The target was a phage tail assembly protein from Acinetobacter.

Target sequence: MTVAELPEYIVECAEGYKISLNKPITIDSASVQVLTMREPTVQDMLVAEMQAKGQSEANQEIAMFANLCSVAPDNIKGATLKDYRRIQEAFKLFTA

Starting nanobody, numbered sequentially along the chain: EVQLVESGGGLVQAGGSLRLSCVASGITRLSSLMAWYRQPPGNERDWVATIFLEYIFYADSVKGRFTVSRDNAKNTLYLQMNSLEPEDTATYYCWDGRRNIWGQGTLVTVSS

This is the structural model for those sequences.
């Protein structure tokens, strides 16, 4: 087991990781400061590929993150670039 | 037409290493979603590893021993297999997730 220090904006939880955003995003008229990313499965990767088939790699990635965080792709697109990188970092924690 | 061709399989002793290649032809670049699977003799096809964009995922049974990489200039996906065990004996298949196509497979036999 590799013990790596988590950034202060990422916390491990039962579902996967909670990501604190530097700037909240709007989801269904609510201001959301924290996203919860669940552990991806192979099925999740297939679904994201199918949802964004023929689209850019950026859109494929956004579809994946949206599914894992149980939000819409447009919600992810509303995040700042700094916060998008936080989401990417959380996803990388599931890779070996 | 698009084809995947695996190579690099063979007979190796336990503890040894092999590198498998999956060359894609008929495309200008590898798909963003690709994977390696294996089928042990007389068993179902098992997932080994997936590459999605820059992210790589491994089955628990191969973590730390196998490494996936890609070379987009050569349209080739690689599987580096180290510390091989007899349980790794299988036909290894490359999969293109975007097109849902498979290669013909390459046999890996790990002897005690």
């Amino acid at each position: 087991m590799t013990v790596a220090e988590l950034p202060e904006y990422i916390v491990e939880c039962a579902e996967g990781y909670k990501i604190s955003l530097n700037k909240p995003i709007t989801i269904d008229s609510a201001s959301v400061q924290v996203l919860t990313m669940r552990e991806p499965t192979v099925q999740d990767m297939l679904v994201a590929e199918m949802q964004a088939k023929g689209q850019s790699e950026a859109n494929q990635e956004i579809a994946m993150f949206a599914n894992l965080c149980s939000v819409a792709p447009d919600n992810i697109k509303g995040a700042t670039l700094k916060d998008y990188r936080r989401i990417q970092e959380a996803f990388k924690l599931f890779t070996a | 037409e698009v084809q995947l061709v695996e190579s690099g399989g063979g007979l190796v002793q336990a503890g040894g290493s092999l590198r498998l290649s999956c060359v894609a032809s008929g495309i200008t670049r590898l798909s963003s979603l690709m994977a390696w699977y294996r089928q042990p003799p007389g068993n179902e096809r098992d997932w080994v590893a997936t590459i999605f964009l820059e992210y790589i995922f491994y089955a628990d049974s191969v973590k730390g021993r196998f490494t996936v990489s890609r070379d987009n200039a050569k349209n080739t996906l690689y599987l580096q297999m180290n510390s091989l065990e007899p349980e790794d004996t299988a036909t290894y298949y490359c999969w293109d997730g975007r097109r849902n196509i498979w290669g013909q497979g390459t046999l890996v036999t790990v002897s005690s």

All structures and binding effects described here were computed, not measured.

Predicted binding improved after F52W and Y58R, both in CDR2. The starting nanobody had no reliable placement, but binder Trp52 now lay against target Met45, Gln60, Glu61, Met64 and Phe91 and hydrogen-bonded to Gln60. Binder Arg58 made no consistent contact, so the broad indole was the likelier contributor, though neither substitution was tested alone. This variant became the parent, the design to build on and compare against.

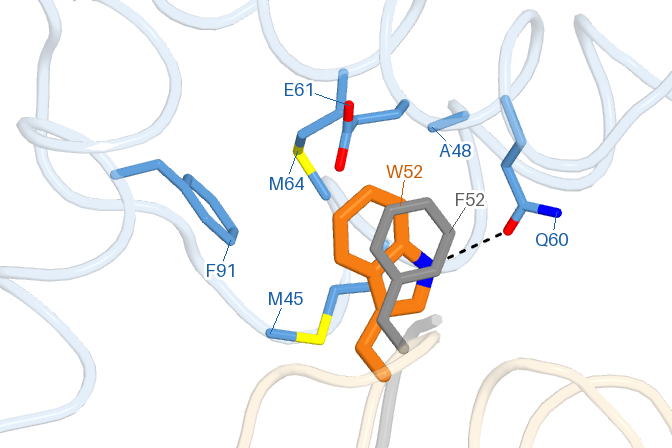
F52W (old side chain gray, new orange) with target Met45, Gln60, Met64 and Phe91 (blue). Throughout, dashed lines are the polar contacts of just the one model drawn; only those that persist from model to model count as bonds in the text.

The variant with L53I and F57T was predicted to lower affinity. In the parent, binder Leu53 rested on target Glu57 and Glu61, while binder Phe57 occupied a largely hydrophobic patch of target Pro40, Met45, Phe91, Phe94 and Thr95. The variant could not be placed confidently, perhaps because threonine was too small and polar for that patch.

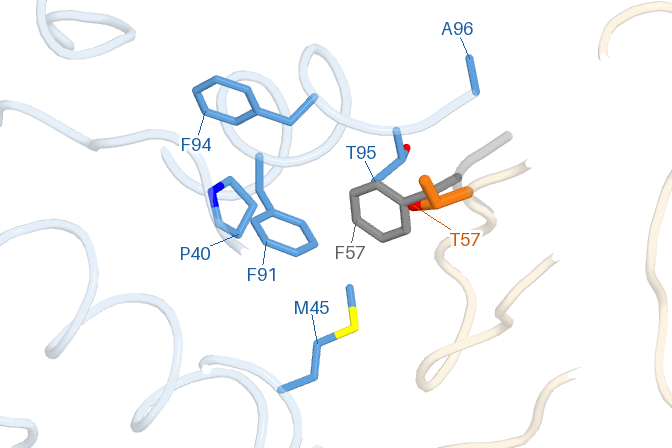
F57T with target Pro40, Met45, Phe91 and Phe94.

The modelled affinity with S32H and W52E trailed far behind the parent's. Binder Ser32, in CDR1, and Trp52 had both hydrogen-bonded to target Gln60, and no convincing complex remained. Glutamate would replace a broad ring with a negative charge near target Glu61.

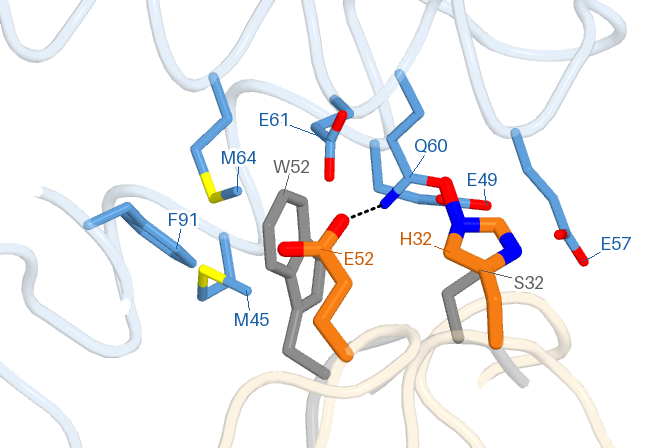
W52E and S32H with target Gln60, Glu61 and Met64.

Computed binding fell sharply after L33I and Y55T. Binder Leu33, in CDR1, had touched target Met45 and Leu46, while binder Tyr55, in CDR2, had hydrogen-bonded to target Glu61 and leaned on Phe91 and Thr95. The placement became uncertain, and threonine probably lacked tyrosine's reach.

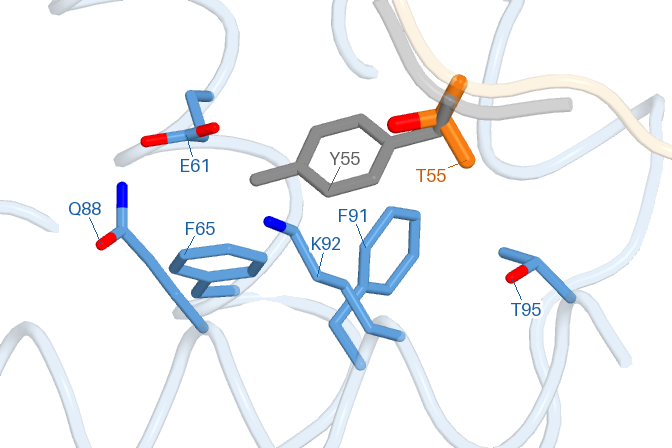
Y55T with target Glu61, Phe91 and Thr95.

The variant carrying Y55F and F57Y was modelled as strongly affinity-lowering, with no dependable binding geometry. It removed the hydroxyl that binder Tyr55 offered target Glu61 and added one at binder position 57, amid hydrophobic target side chains. Either change could have been costly.

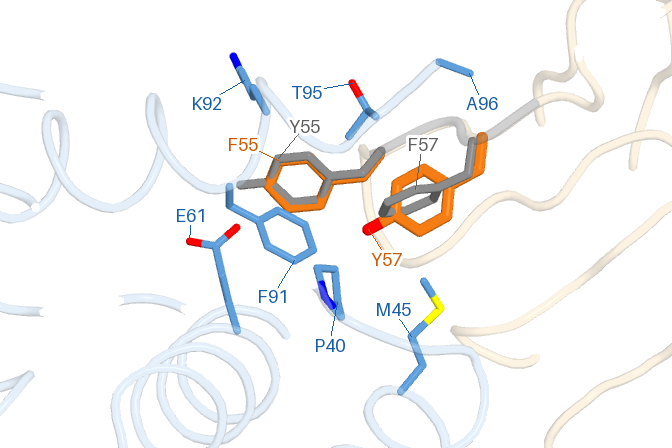
Y55F and F57Y with target Met45, Glu61 and Phe91.

With F57L and R98Y, expected affinity was far below the parent's. Binder Arg98, in CDR3, had formed a salt bridge with target Glu49, which neutral tyrosine could not reproduce, and leucine offered the hydrophobic patch less surface than phenylalanine. No clear binding mode emerged.

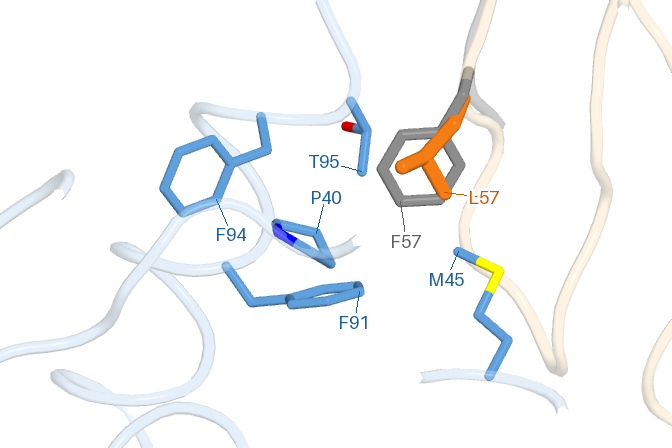
F57L with target Pro40, Met45, Phe91 and Phe94.

Predicted binding weakened after W52F and L53I. Binder Phe52 kept target Met45 and Met64 but lost Gln60, Glu61 and Phe91, suggesting that tryptophan's size and hydrogen bond mattered. Binder Ile53 added contact with target Gln60 and binder Arg98 reached target Lys53, but the salt bridge from binder Arg29 to target Glu57 disappeared.

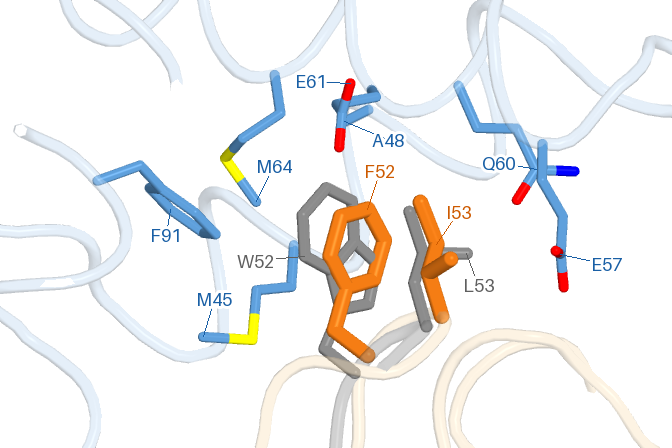
W52F and L53I with target Met45, Glu57, Gln60 and Met64.

The variant with T50I and F57Y was computed to reduce affinity. Binder Ile50, in CDR2, only grazed the target, as threonine had, while binder Tyr57 lost target Pro40 and Phe91, possibly to accommodate its hydroxyl. The binder's Arg29 salt bridge and Trp52 hydrogen bond also went.

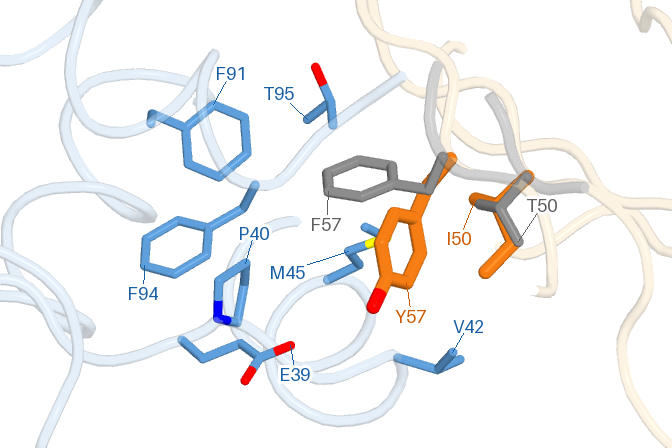
F57Y and T50I with target Pro40, Val42, Met45 and Phe91.

The affinity predicted for W52I and R98N fell far short of the parent's. The nanobody had no settled position on the target. Isoleucine could not supply the indole's hydrogen bond to target Gln60, nor asparagine a positive charge for target Glu49.

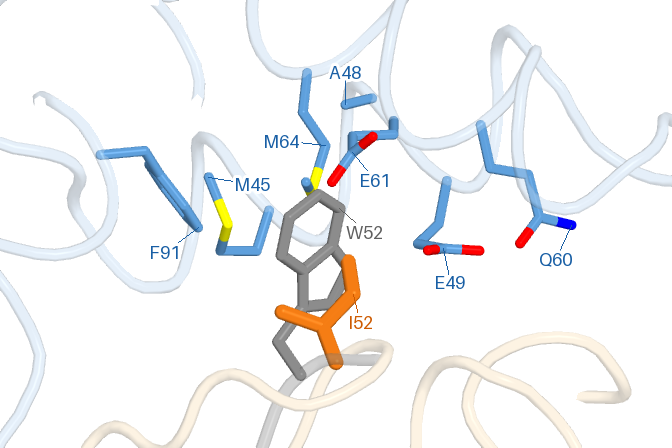
W52I with target Met45, Gln60, Met64 and Phe91.

Modelled binding dropped steeply after L33S and F57D. Binder Leu33 and Phe57 had both covered target Met45, and their replacements gave no trustworthy complex. Burying polar groups there, especially a carboxylate, was probably unfavorable.

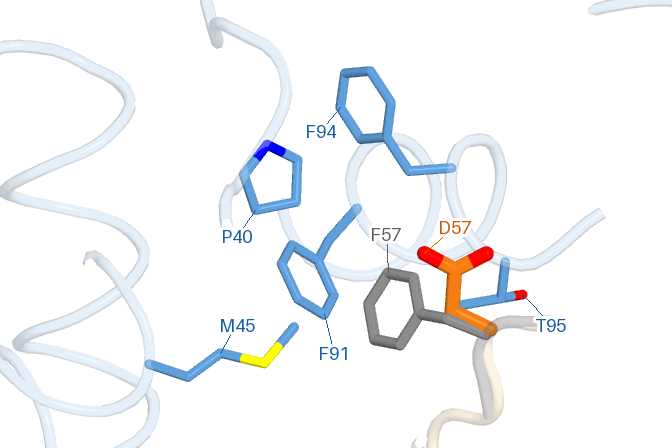
F57D, laid onto the parent's pose, with target Met45, Phe91 and Phe94.

The variant combining L33W and F57L was predicted to lose much of its affinity. Its placement was unresolved. Tryptophan may have crowded target Met45 and Leu46, where binder Leu33 had fitted, while leucine may have underfilled the patch around target Phe91 and Phe94.

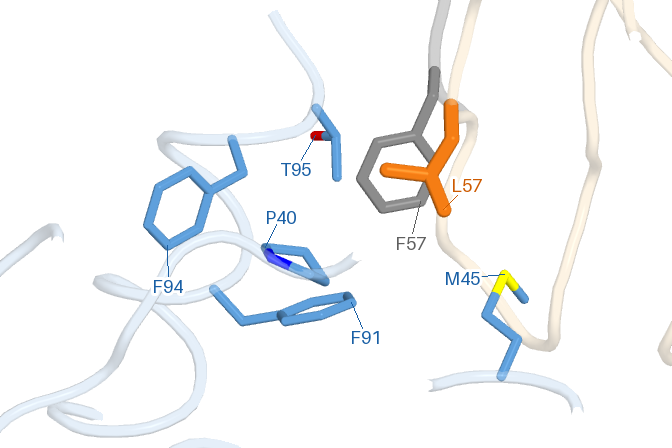
F57L with target Met45, Phe91, Phe94 and Thr95.

Computed affinity with L33F and R58Y trailed the parent's. Binder Phe33 extended to target Glu49, and binder Tyr58, Trp47 and Trp95 picked up target Ala96, Val42 and Leu46, respectively. However, binder Trp52 lost its hydrogen bond to target Gln60, and binder Lys63 left target Ala96. The added packing apparently did not compensate.

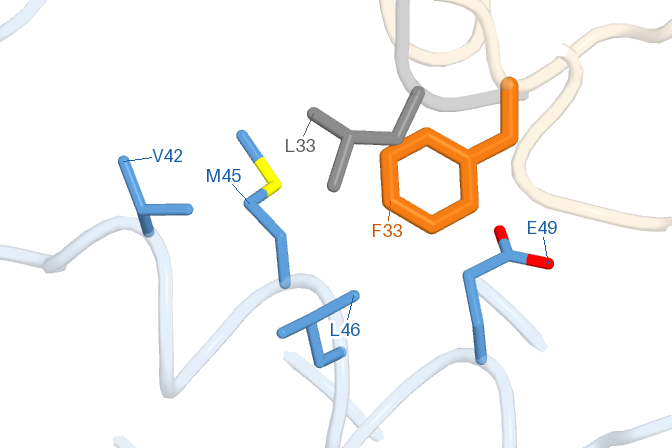
L33F with target Val42, Met45, Leu46 and Glu49.

Expected binding was greatly reduced after F57Y and R58I. No reliable arrangement was found. Binder Arg58 had lacked a steady partner, so suspicion fell on the new hydroxyl in the target's hydrophobic patch, although an indirect cost of losing arginine remained possible.

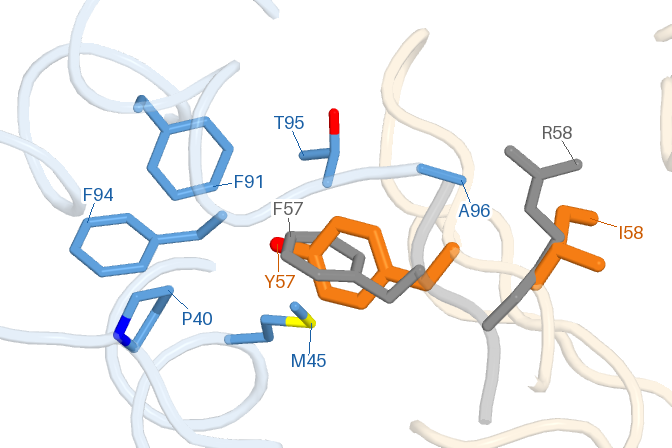
F57Y and R58I with target Pro40, Phe91, Phe94 and Ala96.

The variant with L33D and L53I was modelled as binding far more weakly, and could not be positioned with confidence. Aspartate would put a charge against target Met45 and Leu46, near acidic Glu49, while isoleucine might alter the fit against target Glu57 and Glu61.

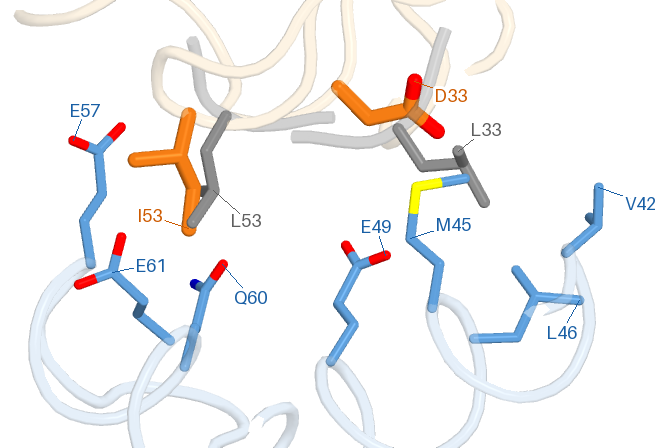
L53I and L33D with target Met45, Leu46, Glu57 and Glu61.

The predicted affinity with L33V and I56N exceeded the parent's, and both substitutions were carried forward. Binder Val33 still touched target Met45 and Leu46. In CDR2, where binder Ile56 had only brushed target Thr95, Asn56 made a backbone-to-backbone hydrogen bond with target Ala96. Binder Ser32 gained packing and hydrogen bonds with target Glu49, perhaps because its smaller neighbor let the loop approach, although binder Arg29 lost its salt bridge.

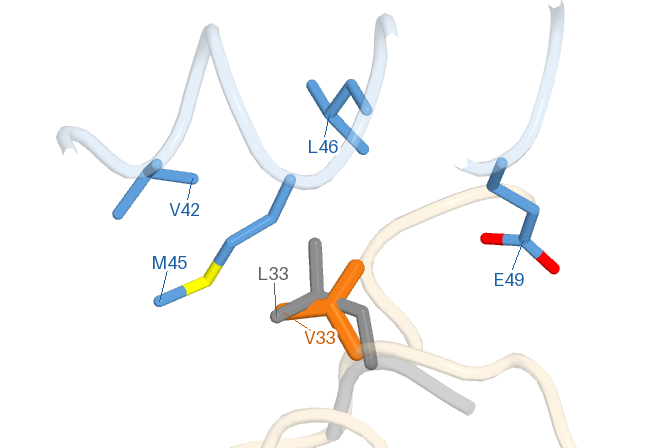
L33V with target Val42, Met45, Leu46 and Glu49.

Computed binding improved after N56P and G97P, making this variant the new parent. Binder Pro56 kept the backbone bond to target Ala96, which therefore did not require asparagine. In CDR3, binder Gly97 had skimmed target Leu46, whereas Pro97 sat against target Val42. Binder Trp52 and Phe57 regained contact with target Glu61 and Pro40, respectively. Proline restricts the backbone and may have steadied either loop.

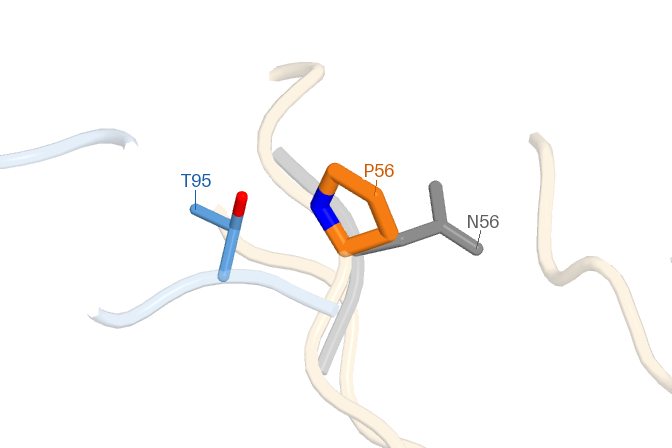
N56P with target Thr95.

The variant with V33M and P56V was predicted to lower affinity severely. Binder Val56 lost the backbone bond to target Ala96. Binder Met33 reached target Val42, but binder Pro97 and Thr50 lost their contacts with target Val42 and Met45, respectively, suggesting that the longer side chain displaced its neighbors.

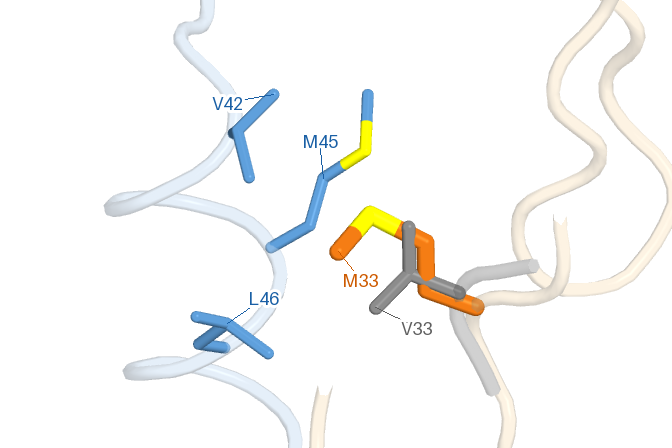
V33M with target Val42, Met45 and Leu46.

Modelled affinity with S31D and R98H was below the parent's. In CDR1, binder Ser31 had lightly touched target Glu49, and aspartate brought a like charge close to it. Binder His98 met target Met50 instead of forming the Glu49 salt bridge, and binder Ser32 lost a hydrogen bond to that glutamate. Both substitutions probably worsened the charge match.

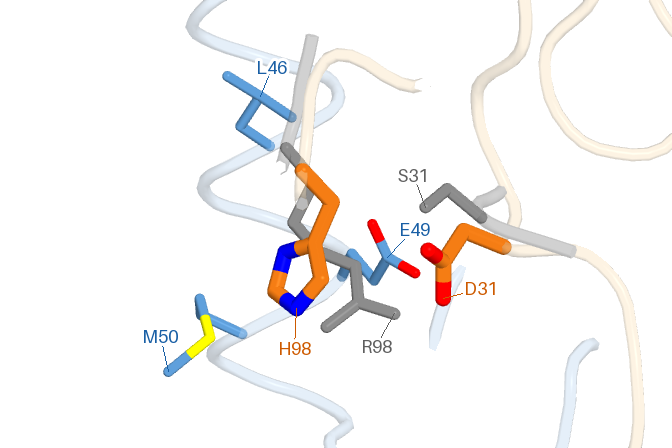
R98H and S31D with target Leu46, Glu49 and Met50.

Predicted binding declined greatly after S31V and Y55L. Binder Val31, like serine, scarcely met target Glu49. Binder Leu55 retained only target Phe91, giving up the Glu61 hydrogen bond and contacts with Lys92 and Thr95, which seemed the likelier cost. Binder Arg98 also lost packing against target Glu49.

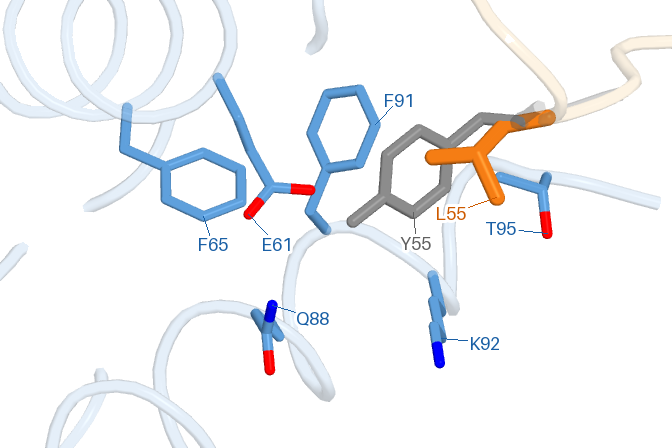
Y55L with target Glu61, Phe91, Lys92 and Thr95.

The best design overall carried L33V, F52W, I56P, Y58R and G97P. It was predicted to bind far better than the starting nanobody, with moderate confidence in the modelled interface.

Final sequence: EVQLVESGGGLVQAGGSLRLSCVASGITRLSSVMAWYRQPPGNERDWVATIWLEYPFRADSVKGRFTVSRDNAKNTLYLQMNSLEPEDTATYYCWDPRRNIWGQGTLVTVSS

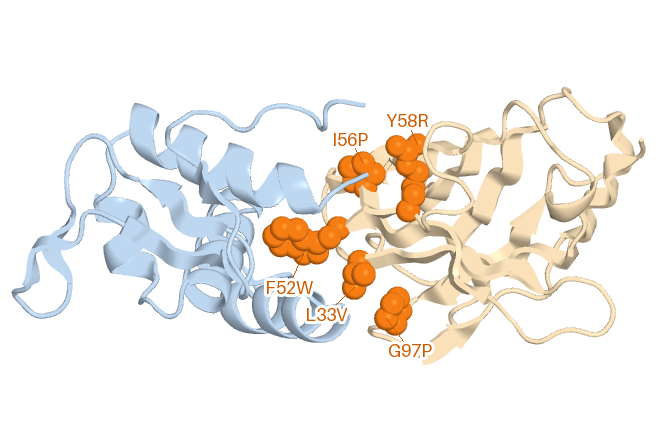
The final complex, with the target pale blue, the binder pale orange and side chains that differ from the start as orange spheres.

The predictions favored a binder built around aromatic CDR2 residues: Trp52 covering target Met45, Met64 and Phe91 while bonding to Gln60, binder Tyr55 bonding to target Glu61, and binder Phe57 filling the patch around target Pro40, Phe91 and Phe94. Around this core, they favored a compact hydrophobic residue such as valine at binder position 33, a backbone bond from binder Pro56 to target Ala96, and binder Pro97 against target Val42. The target's acidic residues suited polar or positive partners, with binder Ser32 and Arg98 meeting target Glu49 and binder Arg29 meeting target Glu57.

They disfavored variants that shrank the binder's core aromatics, added polarity at position 57, put bulk or polarity at 33, replaced Arg98, or brought negative charge near the target's glutamates. Because substitutions came in pairs, each of these single-position preferences remained an inference.